Side-chain replacements in a nanobody against an SsfX3-like domain

Target, an SsfX3-like N-terminal domain-containing protein from Nesterenkonia: MRLSAEALAPLLHGALEHEVTSRGLLPWRLPAAARRQTTDPGVARVAAEPSGVHLDFRTEATDIVLLTHPTRELTGDEAVDAAVYDVVVDGELYAQLRAPVQGVGTTRRGDPITGEVASTGGADARIELLPLPPGTHDVQIWLPHEERTELIGLETDAELSPSVAAGKTRWLHHGSSISHGFAVSHPTGT

Starting nanobody: QVQLQESGGGLVQAGGSLRLSCAASGSISDSYYWGWYRQAPGKLRELVAAINGNGNALYADSVKGRFTISRDNAKNTVYLQMNSLKAEDTAVYYCNAKEHDIDERENYWGQGTQVTVSS

Here is the predicted structure of the unmutated complex.
């Protein structure tokens, strides 16, 4: 089944508000200075706390694709880096997914000398979650904090419902190396 | 219409390495998931590793740091590099591919290749 951007709004957390766009739903982040407990490093928050927008839901789905359109701001010959979506399952980091780069999203590139901005459009991003474990799970998908992300929709093989733990769940990078195992196994997407 | 063929299985001593290959007949360019599964005698088939169209990979906890999944889109082939093999890794290994989007899900399986790790 496919969920529209409007259907994702009840699952969305960490945004001050959202804007309806021609593509879908554009969440507006909390101000950059707004950090929950980031000044307390002793709370096992040795990794940077992800401060931002996430989807939070309960599901029996095993196959999920999130549809987005990223917009990024670059200067000069700066390369486009893959944005990272964090997937949390049952309160534990499950995967860090590098978004596709080539031909994807909108890139606004400023000329450092003239100040002129060139805009190059591309396709929508398909963020393919790796297979979820069987059974009922609480799932969070954290949006990249370094770019604007329009939510277009979500494809799923089961229904999604709001999680009772939504917006209250914290995940921790104890050992911090667990997430990097996923990234090391990918060929560079150049 | 896609057919999957595994190769590279065999007998290996504990601590050794094998590289499994799975080649597809026909195009899987829109397939979003390749997976390697395994089944030991008397056990359920379990996921070993998966890779999506963007190259993101997932591993079972039992193989993390020892196994690496990769894909070669030009050859319609997925690989499983298996290092530091243990007796517990003995199983039939199956290649899996899903062709593309969830509404038209097609799920292809290979015939399997035996991996046997001698202690």
């Amino acid at each position: 089944m496919r969920l529209s951007a409007e259907a994702l709004a009840p699952l969305l957390h960490g945004a001050l508000e959202h804007e309806v766009t021609s593509r879908g739903l554009l969440p507006w982040r909390l101000p950059a200075a707004a950090r929950r407990q980031t000044t307390d490093p002793g709370v096992a928050r040795v990794a940077a706390e992800p401060s931002g927008v996430h989807l939070d839901f309960r599901t029996e789905a095993t196959d999920i694709v999130l549809l987005t359109h990223p917009t990024r701001e670059l200067t000069g010959d700066e390369a486009v880096d893959a944005a990272v979506y964090d997937v949390v399952v049952d309160g534990e980091l499950y995967a860090q997914l590098r978004a596709p780069v080539q031909g994807v999203g909108t890139t606004r590139r400023g000329d450092p000398i003239t100040g002129e901005v060139a805009s190059t459009g591309g396709a929508d991003a398909r963020i393919e979650l790796l297979p979820l474990p069987p059974g009922t799970h609480d799932v969070q998908i954290w949006l990249p904090h370094e770019e604007r992300t329009e939510l277009i929709g979500l494809e799923t093989d089961a229904e999604l419902s709001p999680s009772v733990a939504a917006g209250k769940t914290r995940w921790l990078h104890h050992g911090s190396s667990i997430s990097h195992g996923f990234a090391v196994s990918h060929p560079t997407g150049t | 219409q896609v057919q999957l063929q595994e190769s590279g299985g065999g007998l290996v001593q504990a601590g050794g390495s094998l590289r499994l290959s799975c080649a597809a007949s026909g195009s899987i360019s829109d397939s979003y998931y390749w997976g390697w599964y395994r089944q030991a005698p008397g056990k359920l088939r379990e996921l070993v590793a998966a890779i999506n169209g963007n190259g993101n990979a997932l591993y079972a906890d039992s193989v993390k740091g020892r196994f690496t999944i990769s894909r070669d889109n030009a050859k319609n082939t997925v690989y499983l590099q298996m290092n530091s093999l243990k007796a517990e890794d003995t199983a039939v290994y199956y290649c899996n591919a899903k062709e593309h989007d969830i509404d038209e899900r097609e799920n292809y399986w290979g015939q399997g290749t035996q991996v046997t790790v001698s202690s």

The site comprised target strands bearing Tyr94 to Arg98, Arg126, Glu128 and Glu155, and loops bearing Asp63, Pro100, Leu130, Pro131 and Asp157. The nanobody's CDR2 lay along the stretches around Arg98 and Glu128, CDR1 met Pro131, and CDR3 faced the acidic Asp63, Glu155 and Asp157. Residues are numbered sequentially along each chain, without an antibody scheme.

All structures, and every gain, loss or lack of change described here, were computed rather than measured. Each step was compared with its parent, the best design up to that point.

Step 1. G55D, in CDR2, was predicted to improve binding. The glycine had made no lasting contact, and the aspartate only grazed target Arg98. A negative charge near that arginine may have helped, although so light a contact explains little. The replacement was kept.

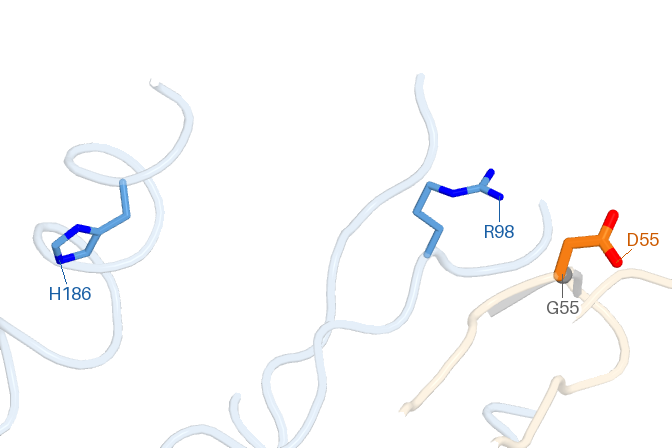
G55D near target Arg98 and His186, with the old side chain in gray, the new one in orange and target residues in blue. Here and below, any dashes link polar atoms that lie close in one sampled model; some don't hold up in repeat predictions, and the text doesn't count them.

Step 2. With H100L, in CDR3, the modelled interaction became stronger. The histidine had only brushed target Arg126, Glu128 and Glu155, whereas leucine packed against Asp63, Val65 and Glu128. A nonpolar side chain probably suited the valine and the carbon portions of the flanking acids. Leu100 was carried forward.

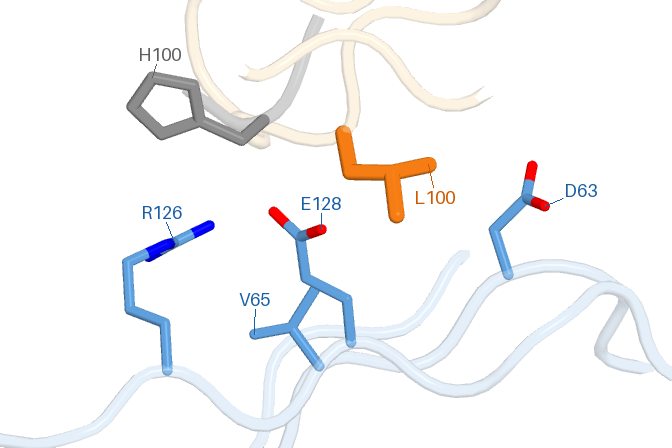
H100L beside target Asp63, Val65, Arg126 and Glu128.

Step 3. G53S+K98R ranked far better. In CDR2, Ser53 preserved the glycine's backbone hydrogen bond to target Glu128 and added another through its hydroxyl. In CDR3, arginine took over the lysine's salt bridge to target Asp63, where its guanidinium group could offer more hydrogen-bond donors. The gain could not be divided between the two replacements, and both entered the parent.

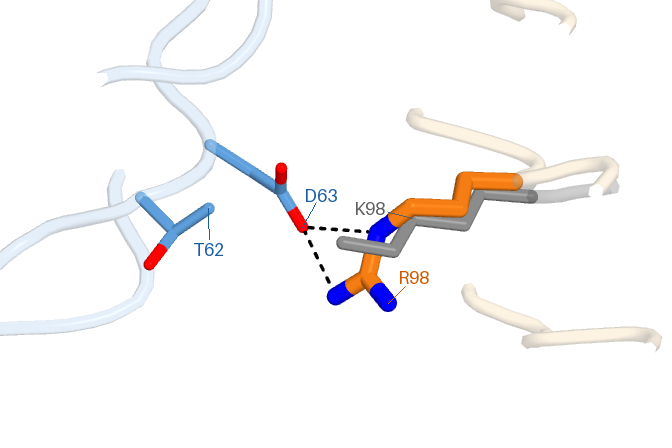
K98R opposite target Thr62 and Asp63.

Step 4. D55P had a strongly negative predicted effect. In the parent, the backbone of binder Asp55 now hydrogen-bonded to target Arg98; proline held no stable contact, and neighbouring Asn54 lost its bond to the backbone of target Ala99. Proline lacks an amide hydrogen and restricts the chain, so it may have distorted this CDR2 turn. Asp55 stayed.

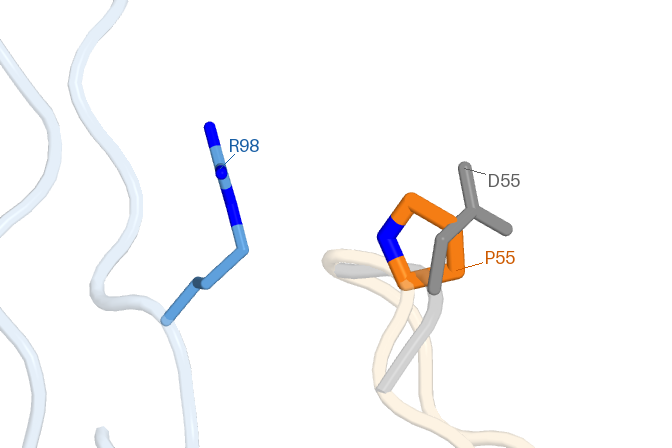
D55P near target Arg98.

Step 5. S31I+N54Q greatly reduced predicted binding. Ser31, in CDR1, had hydrogen-bonded to target Arg126 and Glu128, and isoleucine, with no hydroxyl, lost both. The longer Gln54 exchanged the asparagine's bonds to the target backbone at Arg98 and Ala99 for bonds at Arg126 and Glu128. The pose shifted, and binder Leu100 left target Asp63. Either replacement could have been responsible, and neither was kept.

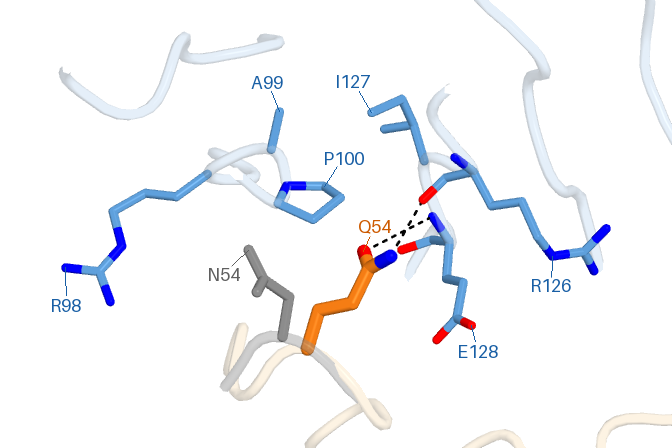
N54Q among target Arg98, Ala99, Pro100, Arg126 and Glu128.

Step 6. N52K+R98H ranked far worse, and the variant could not be placed reliably on the target. Binder Asn52 had bonded to the backbone of target Glu128 and rested against Leu130, a space perhaps too tight for lysine. Histidine, shorter than arginine and mostly uncharged, would be a poor salt-bridge partner for target Asp63. Both explanations remained conjectural, and the parent stood.

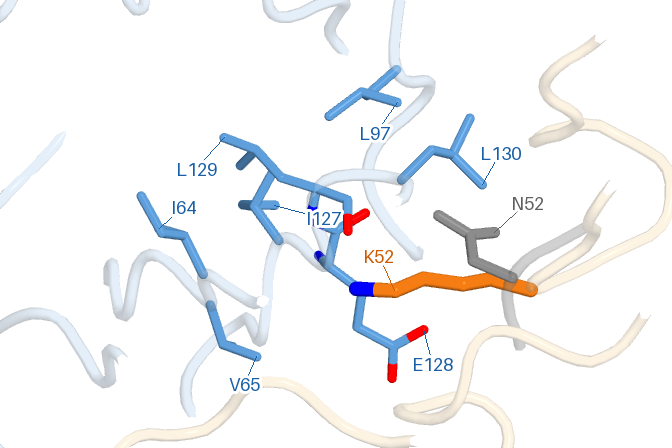
N52K near target Leu97, Glu128 and Leu130, with the variant superposed on the parent's pose.

Step 7. N54S was predicted to impair binding. The asparagine had hydrogen-bonded to the target backbone at Arg98 and Ala99 and packed against Pro100, but serine merely skimmed Arg98 and Pro100. Although polar, it was probably too short to reach the same partners, and it was discarded.

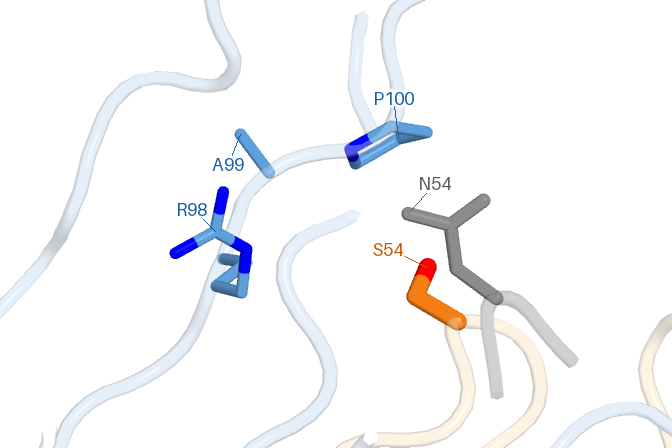
N54S beside target Arg98, Ala99 and Pro100.

Step 8. L100D made the modelled interaction much weaker, leaving no dependable pose. The leucine had lain against target Asp63, Val65 and Glu128. An aspartate there would lose nonpolar surface and put a negative charge between two acids, which plausibly accounted for the result. Leu100 remained.

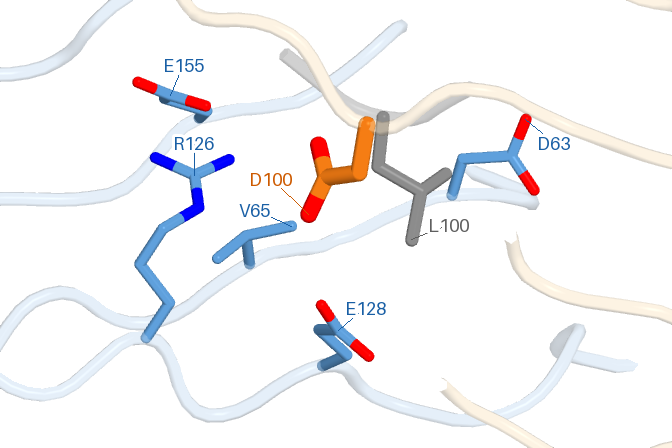
L100D near target Asp63, Val65 and Glu128, with the variant overlaid on the parent's pose.

Step 9. For N54I+N56Y, predicted binding was sharply reduced. Both CDR2 asparagines had hydrogen-bonded to the backbone of target Arg98. Without them the nanobody adopted a different pose, in which Ile54 grazed target Leu93 while Tyr56 bonded to the Val89 backbone and packed against Glu92. These new contacts apparently did not compensate, and the pair was dropped.

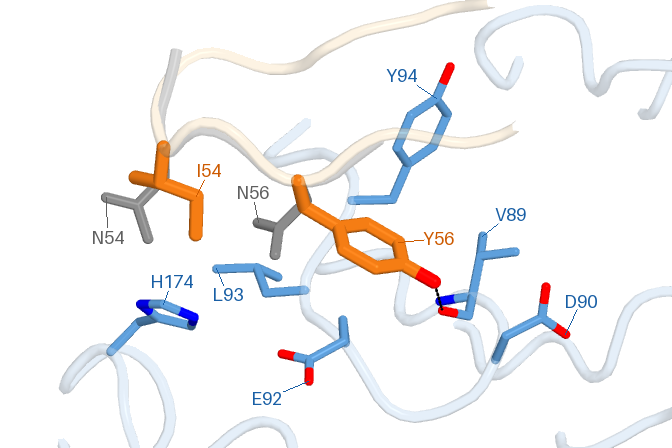
N54I+N56Y near target Val89, Glu92 and Leu93, with the parent superposed on the new pose.

Step 10. R98F ranked far worse. The phenylalanine lay against target Asp63 but could not form the arginine's salt bridge, and binder Tyr33 and Leu47 lost contact with target Pro131. This suggested that Asp63 needed a positive partner, with bulk alone being no substitute. The arginine was retained.

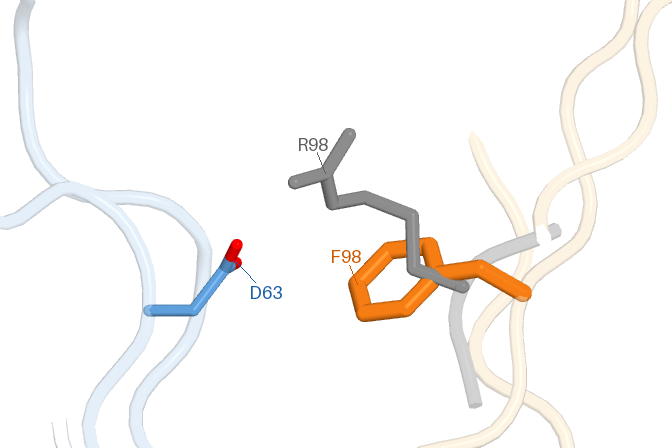
R98F opposite target Asp63.

Step 11. N54I, this time alone, had a negative predicted effect. Isoleucine could not make the amide's hydrogen bonds to the target backbone, and the pose again changed, leaving it in faint contact with target Leu93. This replacement thus sufficed to move the nanobody, while the larger loss in step 9 suggested a further cost from N56Y. The parent was unchanged.

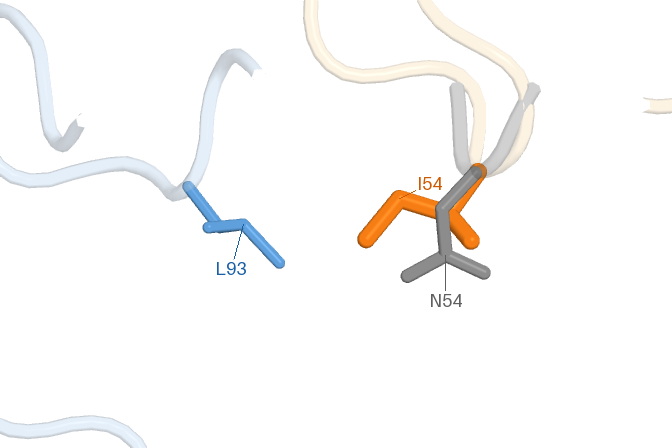
N54I near target Leu93, with the parent overlaid on the new pose.

Step 12. L58V+I102G left predicted binding essentially unchanged. In CDR2, valine kept the leucine's packing against target Tyr94 and Leu130. In CDR3, glycine gave up the isoleucine's contacts with target Met1, Arg2 and Glu155. Unless opposing effects cancelled, those contacts contributed little. Neither replacement was adopted.

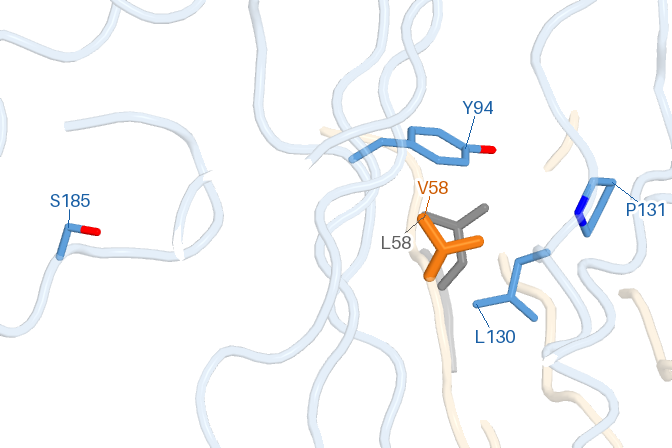
L58V beside target Tyr94, Leu130 and Pro131.

Step 13. Y32K, in CDR1, ranked about level with the parent. The tyrosine had bonded to target Glu128 through its backbone, and lysine made only glancing contact with that residue, forming no salt bridge. The aromatic ring therefore seemed dispensable, but the replacement was not taken forward.

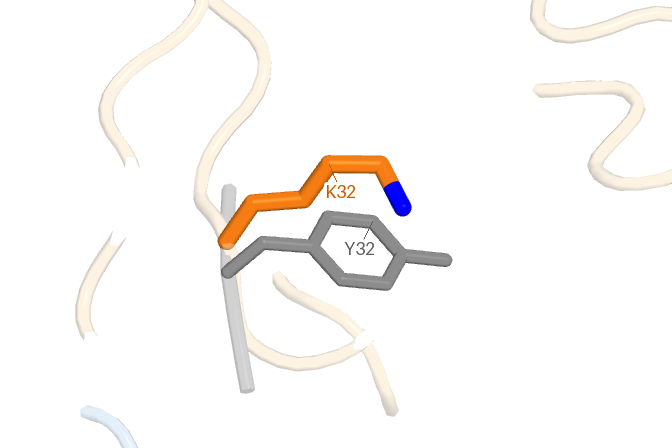
Y32K, with no target residue close enough to be drawn.

Step 14. L58S was predicted to impair binding severely. Serine still touched target Tyr94 and Leu130, so the contacts alone did not explain the loss. Since valine had been tolerated, the likely cause was placing a small, polar side chain against a hydrophobic patch. It was rejected.

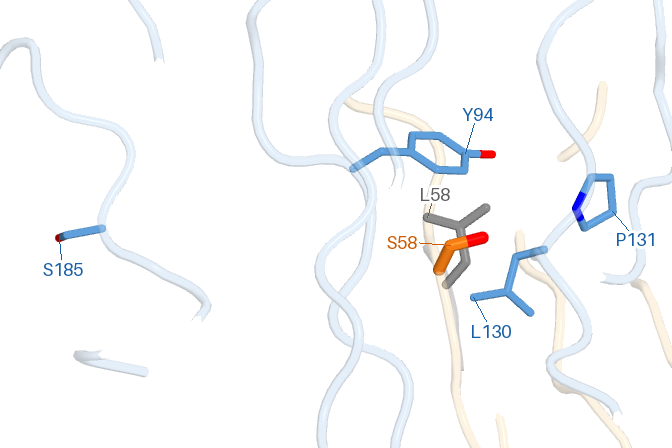
L58S facing target Tyr94, Leu130 and Pro131.

Step 15. With Y32N+L58I, predicted binding was improved. Asn32 only brushed target Glu128, whereas Ile58 retained Tyr94 and Leu130 and also reached Ala95. Binder Arg98 gained packing against target Asp63. Binder Leu47 left target Pro131, as it had in both neutral and unfavorable steps. Fuller hydrophobic packing at position 58 was a plausible cause, but neither replacement was tested alone. Both were kept.

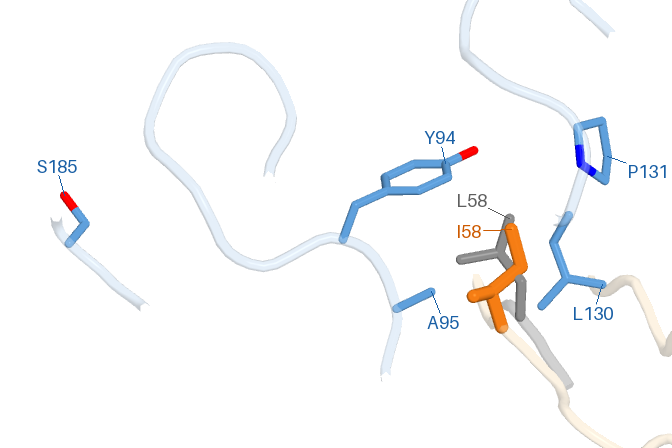
L58I against target Tyr94, Ala95 and Leu130.

The best design overall carried Y32N+G53S+G55D+L58I+K98R+H100L. It ranked far better than the starting nanobody, and its interface was predicted with confidence.

Final nanobody: QVQLQESGGGLVQAGGSLRLSCAASGSISDSNYWGWYRQAPGKLRELVAAINSNDNAIYADSVKGRFTISRDNAKNTVYLQMNSLKAEDTAVYYCNARELDIDERENYWGQGTQVTVSS

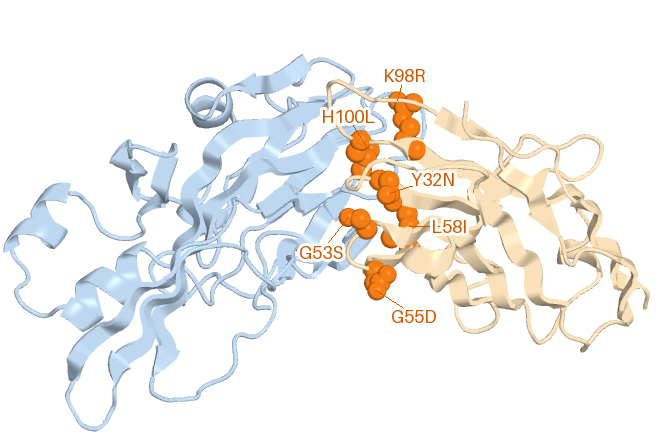
The final complex, with the target in pale blue, the nanobody in pale orange and the side chains that differ from the start as orange spheres.

Against this target, the predictions favored a polar CDR2 turn supported by nonpolar packing and a salt bridge. Binder Asn54 and Asn56 bonded to the target backbone around Arg98, with aspartate preferred between them. Binder Ser31, Asn52 and Ser53 supplied hydrogen bonds to target Glu128, although each was varied only alongside another replacement. Position 58 favored a branched aliphatic side chain against target Tyr94 and Leu130, position 100 a leucine against Val65, and position 98 a positive charge, arginine in the best design, opposite Asp63. Binder positions 32 and 102 appeared tolerant. The predictions argued against proline at 55, serine or isoleucine at 54, a small polar residue at 58, an acid at 100 and loss of the charge at 98.